Q: What is the starting design, and how does it sit on its target?

A: It is an antibody Fv against the enamine deaminase RidA, numbered sequentially along each chain.

Target: MSIKFCNPKNVPMPAAGYSNLAIIPANRRLLVLAGQIGNIMNGDILDGIEAQYHQALDNINSIVLSEGGTFKDVARITIFLTEKPDNALIKKSNKHYFSEQPPAMSWIYVSELFRPDVKVEIEAIAAVN

Starting design: VH: EVQLQESGPSLVKPSQTLSLTCSVTGDPSLVGLFSWIRKFPGNKLEYMGYIFKNGFTRYHPSLKSRISITRDTSKNQHYLQLSSVTTEDTATYYCANNPLKYWGEGTLVTVSA VL: DIVLTQSPATLSVTPGDSVSLSCRASQSIKQDLHWYQQKSHESPRLLIKYATTSLSGIPSRFSGSGSGTDFTLSINSVETEDFGMYFCQQSKFFPYTFGGGTKLEIK

Modelled complex:
Amino acid sequence: MSIKFCNPKNVPMPAAGYSNLAIIPANRRLLVLAGQIGNIMNGDILDGIEAQYHQALDNINSIVLSEGGTFKDVARITIFLTEKPDNALIKKSNKHYFSEQPPAMSWIYVSELFRPDVKVEIEAIAAVN
Amino acid sequence: EVQLQESGPSLVKPSQTLSLTCSVTGDPSLVGLFSWIRKFPGNKLEYMGYIFKNGFTRYHPSLKSRISITRDTSKNQHYLQLSSVTTEDTATYYCANNPLKYWGEGTLVTVSA
Amino acid sequence: DIVLTQSPATLSVTPGDSVSLSCRASQSIKQDLHWYQQKSHESPRLLIKYATTSLSGIPSRFSGSGSGTDFTLSINSVETEDFGMYFCQQSKFFPYTFGGGTKLEIK
Repeated sequence: MSIKFCNPKNVPMPAAGYSNLAIIPANRRLLVLAGQIGNIMNGDILDGIEAQYHQALDNINSIVLSEGGTFKDVARITIFLTEKPDNALIKKSNKHYFSEQPPAMSWIYVSELFRPDVKVEIEAIAAVN
Repeated sequence: EVQLQESGPSLVKPSQTLSLTCSVTGDPSLVGLFSWIRKFPGNKLEYMGYIFKNGFTRYHPSLKSRISITRDTSKNQHYLQLSSVTTEDTATYYCANNPLKYWGEGTLVTVSA
Repeated sequence: DIVLTQSPATLSVTPGDSVSLSCRASQSIKQDLHWYQQKSHESPRLLIKYATTSLSGIPSRFSGSGSGTDFTLSINSVETEDFGMYFCQQSKFFPYTFGGGTKLEIK
């Protein structure tokens, strides 16, 4: 019924706090989210990549909640960043949203996102009933 | 639209704790990150720190041992506490909202014996 | 900490003059530089964010340019309401820092 997160024994263990595999059960509705950025309801982008990261996760959570899910229903996130954030603050944001079994993830540094004020963008795939 | 207003004592004695309140009115969905900034005599501005809407904080390293930024979401208020003040902490204190677009009016705090 | 050096410290001009205010960063901050105006007894007002982007409601005579370490705020045809202090601020490296300011005053 819920998404199964696992690390198959035939591949190396994850190098960080992600799952290698997320298995979505049949007959779930697939939510394919646009990349979320660190904006609030009026469109303003928060200052600082760490605040943007947290806000982007919050925006993902809000979208999933609108369809009756929680962050446990996020199977995968792909994280694009334009600079290296403070790792301790990122860990705090992850602890706030991720359950014991984190989603599958990619962490990618890029030279730019579509505006200079956008420091992070996070795509997500979720599955809800 | 968001409005911010600082309040608190205008005079504090050395070694005491400076305590200020920022009252926020307007659309609460526009709040995300609140900052405290101070302006010293001589027009020097210092970014003191911020609090996220979820209570996480980040402080200027030089203030880290003396500063506390907290919030009460039920009152739409944010608080600055700065302990063990000296005359060097005399400044105009501002609260501001992300990305430093909305500022309070500022409150002058004088530290003197 | 990133040091932002503003120059000149004071500009004395007549209304109608065009001016440029400089902000230099001690290391590259890419485009993460913002400009504020502060008039006497008022709070700072954000004019330009991310080096070049004007906020809504800011007169078109204000413009920003630069990237990396060298940034400029330009005021084309200064008006009497423009006199006051101008500060740059960077948001790339915490702690975020401000420049020392440029005073724009009437000649």

All structures and binding outcomes here are computed predictions, not measurements. Heavy-chain CDR-H2 lies against the target's helices, around A51, H54, D58 and K92, while CDR-H1 and CDR-H3 meet the target loop from M41 to D47. The light chain reaches target D47, E83, D117 and K119.

Q: Any predicted binding penalty from L to I at heavy-chain position 33?

A: None, and no bonus either. This CDR-H1 leucine only grazes target A51. Isoleucine packs against A51 and L46, but heavy-chain R58 loses its salt bridge to target D86, which may offset that.

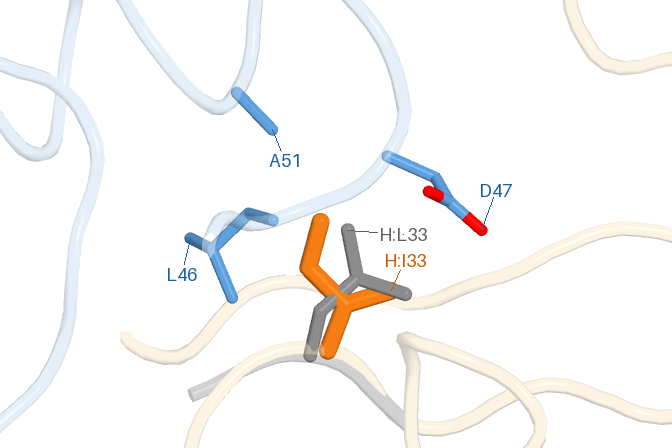
Heavy-chain L33I near target L46, D47 and A51, with the old side chain gray, the new one orange and target residues blue. Throughout, dashed lines are the polar contacts of just the one model drawn; some don't hold up in repeat predictions, and the text doesn't count them.

Q: Say whether S to P at heavy-chain position 29 raises predicted binding.

A: It doesn't; binding is flat. Serine rests against target M41, whereas proline makes no lasting contact. Heavy-chain V31 takes over at M41, amid other gains and losses that seem to balance.

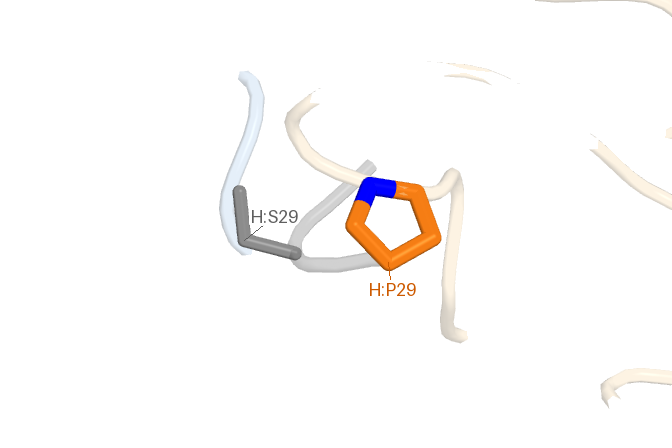
Heavy-chain S29P, with the old binder laid onto the new pose and no target residue close enough to draw.

Q: True or false: N to K at heavy-chain position 98 strengthens modelled binding.

A: False; it gets weaker. This CDR-H3 asparagine packs against target L46 and hydrogen-bonds to the D47 backbone. Lysine trades both for a salt bridge to target D44, already paired with heavy-chain K101. The backbone bond is probably worth more.

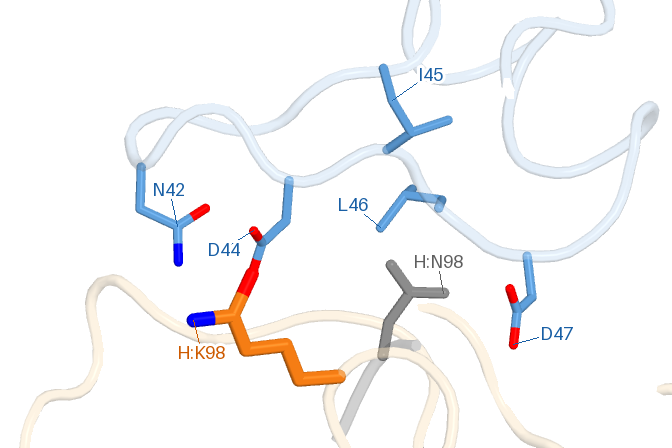
Heavy-chain N98K beside target N42, D44, I45, L46 and D47.

Q: Any predicted penalty from combining heavy-chain L to M at position 30 and L to D at 100 with light-chain Y to F at 50?

A: Yes, a penalty. Methionine keeps leucine's contact with target N42. Aspartate puts a negative charge near target D47, which leucine merely brushed. Phenylalanine packs against target P116 and D117 but lacks tyrosine's hydrogen bond to D47. Either change near D47 could be responsible; this variant cannot separate them.

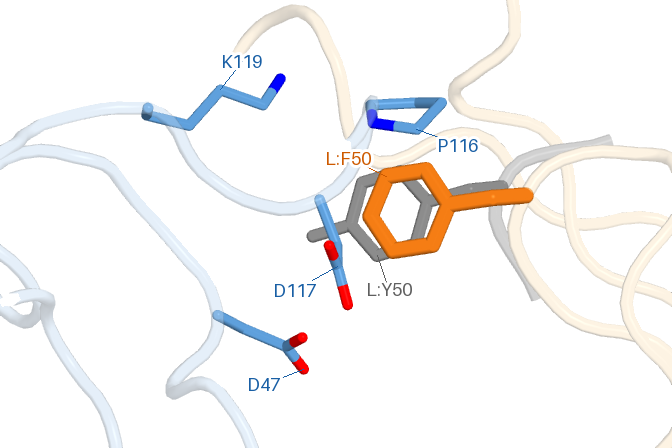
Light-chain Y50F with target D47, P116, D117 and K119.

Q: Say whether L to E at heavy-chain position 33 raises computed binding.

A: It doesn't; binding is level. Like leucine, glutamate scarcely reaches target A51, so this position appears tolerant.

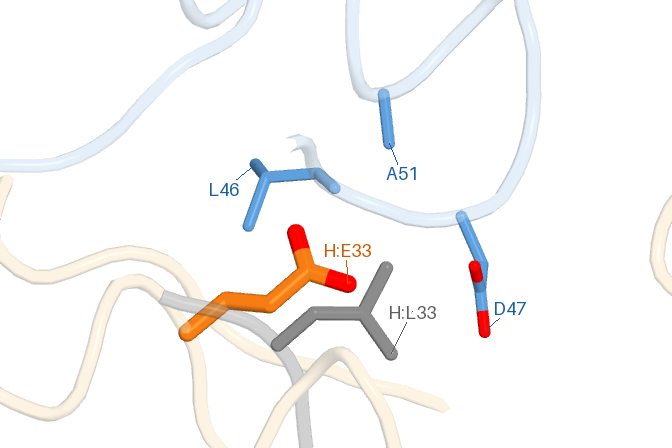
Heavy-chain L33E near target L46, D47 and A51.

Q: True or false: D to T at light-chain position 32 strengthens predicted binding.

A: False; it weakens. This CDR-L1 aspartate sits near the like-charged target E83 but forms a salt bridge with target K119. Threonine gives up the bridge, and several packing contacts elsewhere go too. Despite a new hydrogen bond from light-chain S91 to target D47, the losses apparently outweigh any relief from repulsion.

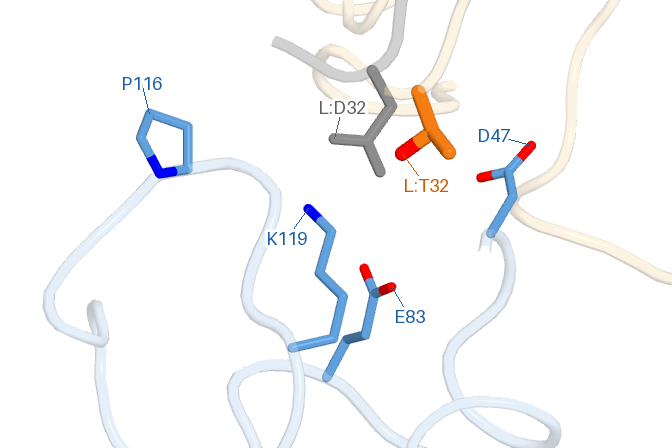
Light-chain D32T with target D47, E83, P116 and K119.

Q: Any predicted penalty from L to M at heavy-chain position 30 alone?

A: None, and no gain. Both hydrophobic side chains lie against target N42. This points the earlier triple variant's loss toward its other two mutations.

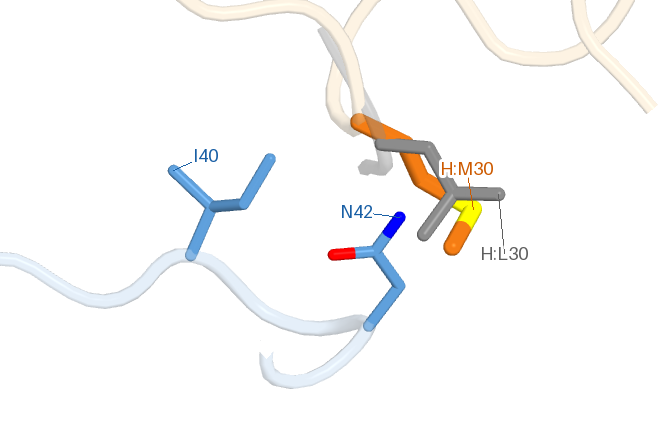
Heavy-chain L30M beside target I40 and N42.

Q: Say whether K to R at heavy-chain position 101 raises modelled binding.

A: It doesn't; binding holds steady. Either positive side chain makes the CDR-H3 salt bridge to target D44.

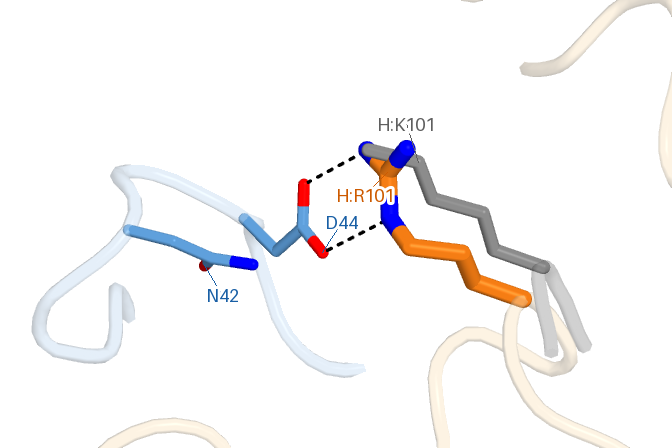
Heavy-chain K101R near target N42 and D44.

Q: True or false: N to D at heavy-chain position 54 strengthens predicted binding.

A: True, it improves, and this variant becomes the running best. The CDR-H2 asparagine hydrogen-bonds only to target H54. Aspartate bonds to target H54, H96 and Y97 and packs against H96, while heavy-chain F56 gains contact with target S93. A carboxylate is a strong acceptor for histidine and tyrosine donors, which probably outweighs the nearby negative charge of target D58.

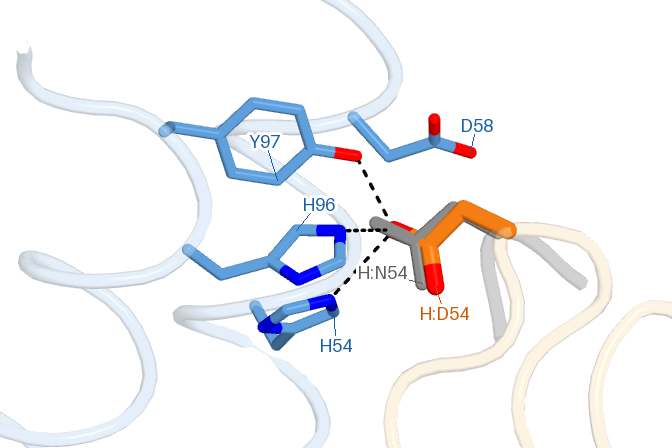
Heavy-chain N54D with target H54, D58, H96 and Y97, the old binder laid onto the new pose.

Q: With that aspartate carried forward, any predicted penalty from Y to F at light-chain position 96?

A: Neither penalty nor bonus. In the running best, this CDR-L3 tyrosine hydrogen-bonds to the target D47 backbone. Phenylalanine packs against target G48 instead, so the hydroxyl seems dispensable.

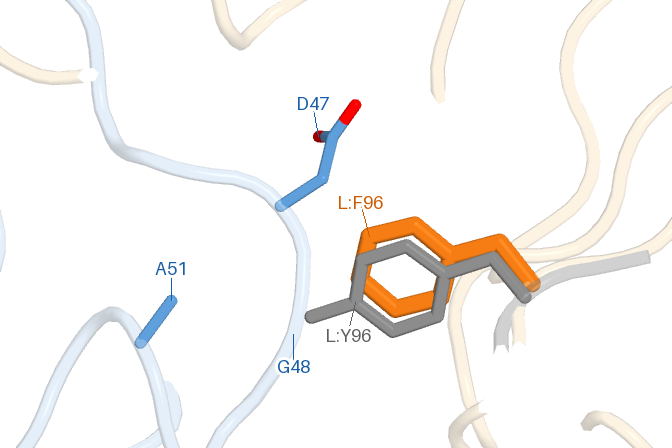
Light-chain Y96F near target D47, G48 and A51.

Q: Say whether L to Y at heavy-chain position 30 raises predicted binding.

A: It does, giving a new running best. Leucine touches target M41 and N42, tyrosine only N42. Heavy-chain S29 gains contact with target N42, and heavy-chain P99 with target I45. The benefit may be indirect, since tyrosine's own contacts don't explain it.

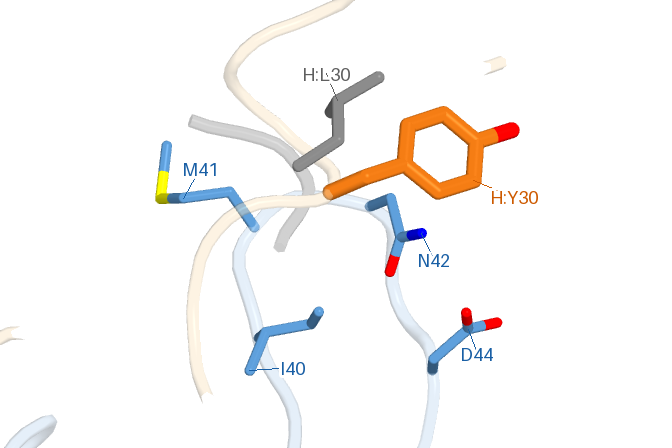
Heavy-chain L30Y with target I40, M41, N42 and D44.

Q: True or false: G to N at heavy-chain position 32 strengthens computed binding.

A: False; it is essentially unchanged. The CDR-H1 glycine hardly meets target I40. Asparagine adds hydrogen bonds to target Q55 and D58, but heavy-chain S29 loses its contact with target N42. The glycine stays.

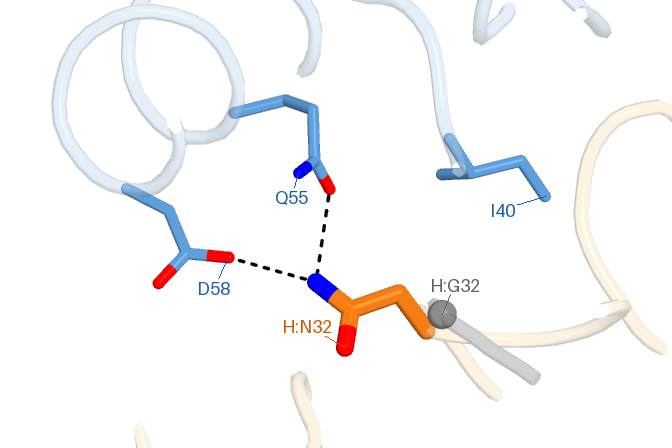
Heavy-chain G32N near target I40, Q55 and D58.

Q: Any predicted penalty from G to D at the same position?

A: Yes, binding drops. Aspartate packs against target I40 and hydrogen-bonds to Q55, but brings its charge close to target D58. Since neutral asparagine is tolerated, repulsion is the likely cause.

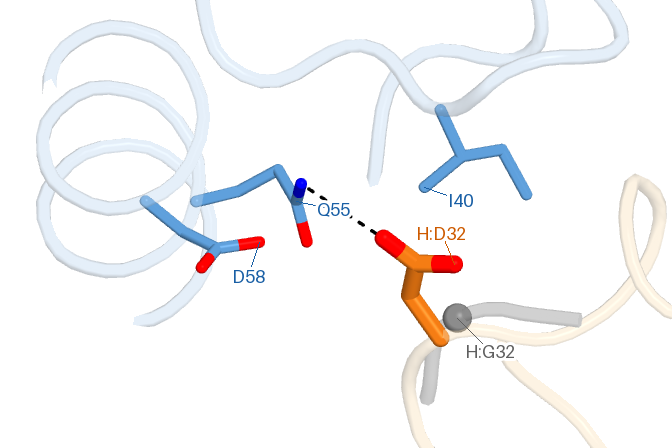
Heavy-chain G32D near target I40, Q55 and D58.

Q: Say whether heavy-chain G to N at position 32, with light-chain S to T at 91 and K to R at 92, raises predicted binding.

A: It does, and all three enter the running best. Asparagine hydrogen-bonds to target Q55. In CDR-L3, threonine packs against target D47, which serine only skimmed, and arginine keeps lysine's salt bridge to target E83 while adding packing. Heavy-chain R58 also gains a bridge to target E50. Asparagine alone is neutral, so the gain presumably needs one or both light-chain mutations, though neither is isolated.

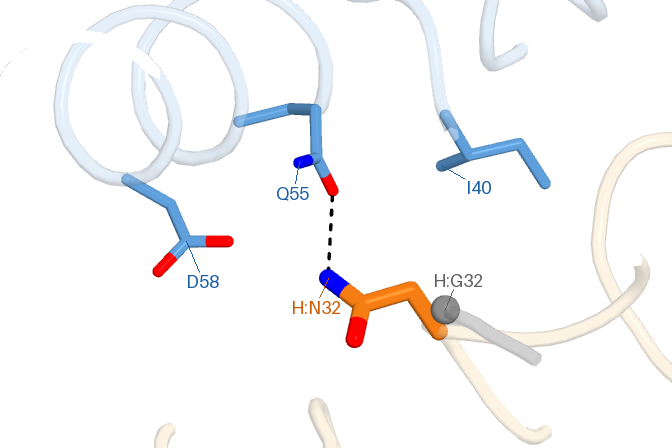
Heavy-chain G32N in the triple variant, with target I40, Q55 and D58.

Q: True or false: N to D at heavy-chain position 98 strengthens modelled binding.

A: False; it stays about the same. Unlike lysine, aspartate preserves the packing on target L46 and the bond to the D47 backbone, though it brings like charges together. Light-chain K49 gains a salt bridge to target D47 as light-chain Y50 loses its hydrogen bond there. Asparagine is retained.

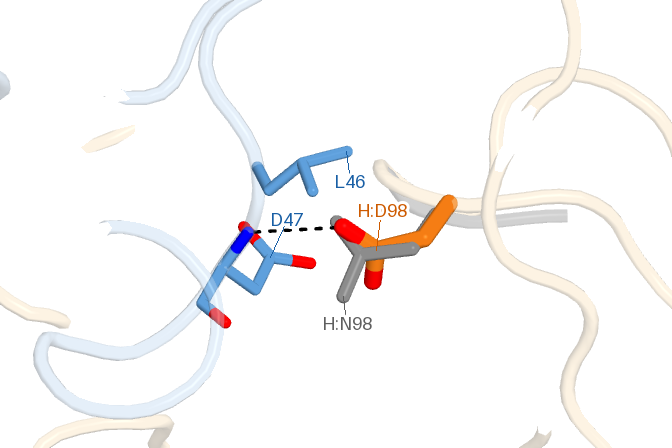
Heavy-chain N98D beside target L46 and D47.

Q: Any predicted penalty from Y back to L at heavy-chain position 30?

A: None, and no bonus, so tyrosine remains. Both residues rest against target N42. Tyrosine's earlier advantage evidently depends on its surroundings.

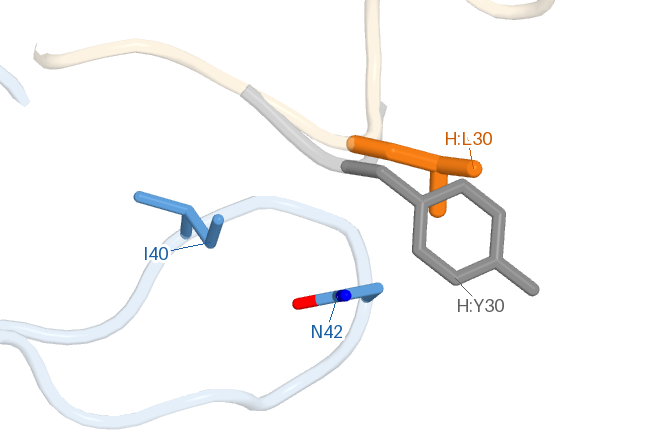
Heavy-chain Y30L beside target I40 and N42.

Q: Which design is best overall?

A: The one carrying heavy-chain Y30, N32 and D54 with light-chain T91 and R92. It is predicted to bind far better than the start, with a confidently modelled interface.

Final design: VH: EVQLQESGPSLVKPSQTLSLTCSVTGDPSYVNLFSWIRKFPGNKLEYMGYIFKDGFTRYHPSLKSRISITRDTSKNQHYLQLSSVTTEDTATYYCANNPLKYWGEGTLVTVSA VL: DIVLTQSPATLSVTPGDSVSLSCRASQSIKQDLHWYQQKSHESPRLLIKYATTSLSGIPSRFSGSGSGTDFTLSINSVETEDFGMYFCQQTRFFPYTFGGGTKLEIK

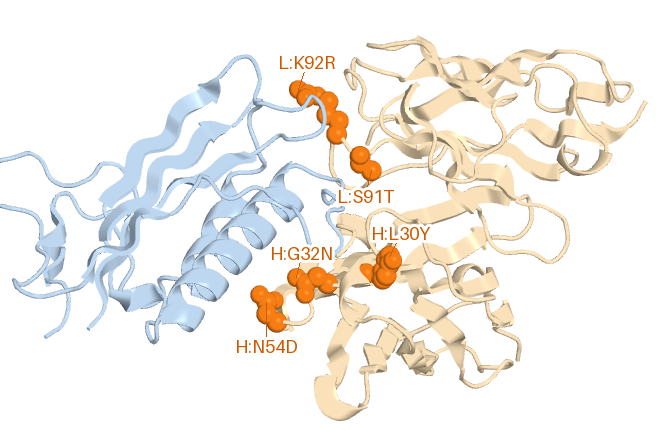
The whole final complex, with the target pale blue, the binder pale orange and side chains that differ from the start as orange spheres.

Q: What does this target want from a binder?

A: On the helices, the predictions favor aspartate at heavy-chain 54, bonding to target H54, H96 and Y97. Aromatic heavy-chain F52 and F56 pack alongside, and heavy-chain R58 pairs with target E50 and D86, though these three go unvaried.

Along the target loop, they favor a short polar residue at heavy-chain 98 for the D47 backbone, with lysine or arginine at heavy-chain 101 for D44. On the light chain, they favor aspartate at 32 for target K119 and, as part of a combination, threonine at 91 and arginine at 92 for target D47 and E83. Heavy-chain 30 accepts several large side chains, and heavy-chain 33 is permissive.

They disfavor lysine at heavy-chain 98, aspartate at heavy-chain 32, threonine at light-chain 32, and adding aspartate at heavy-chain 100 while removing the light-chain Y50 hydroxyl. Near this target's acidic residues, a negative charge seems to pay only where it has good partners of its own.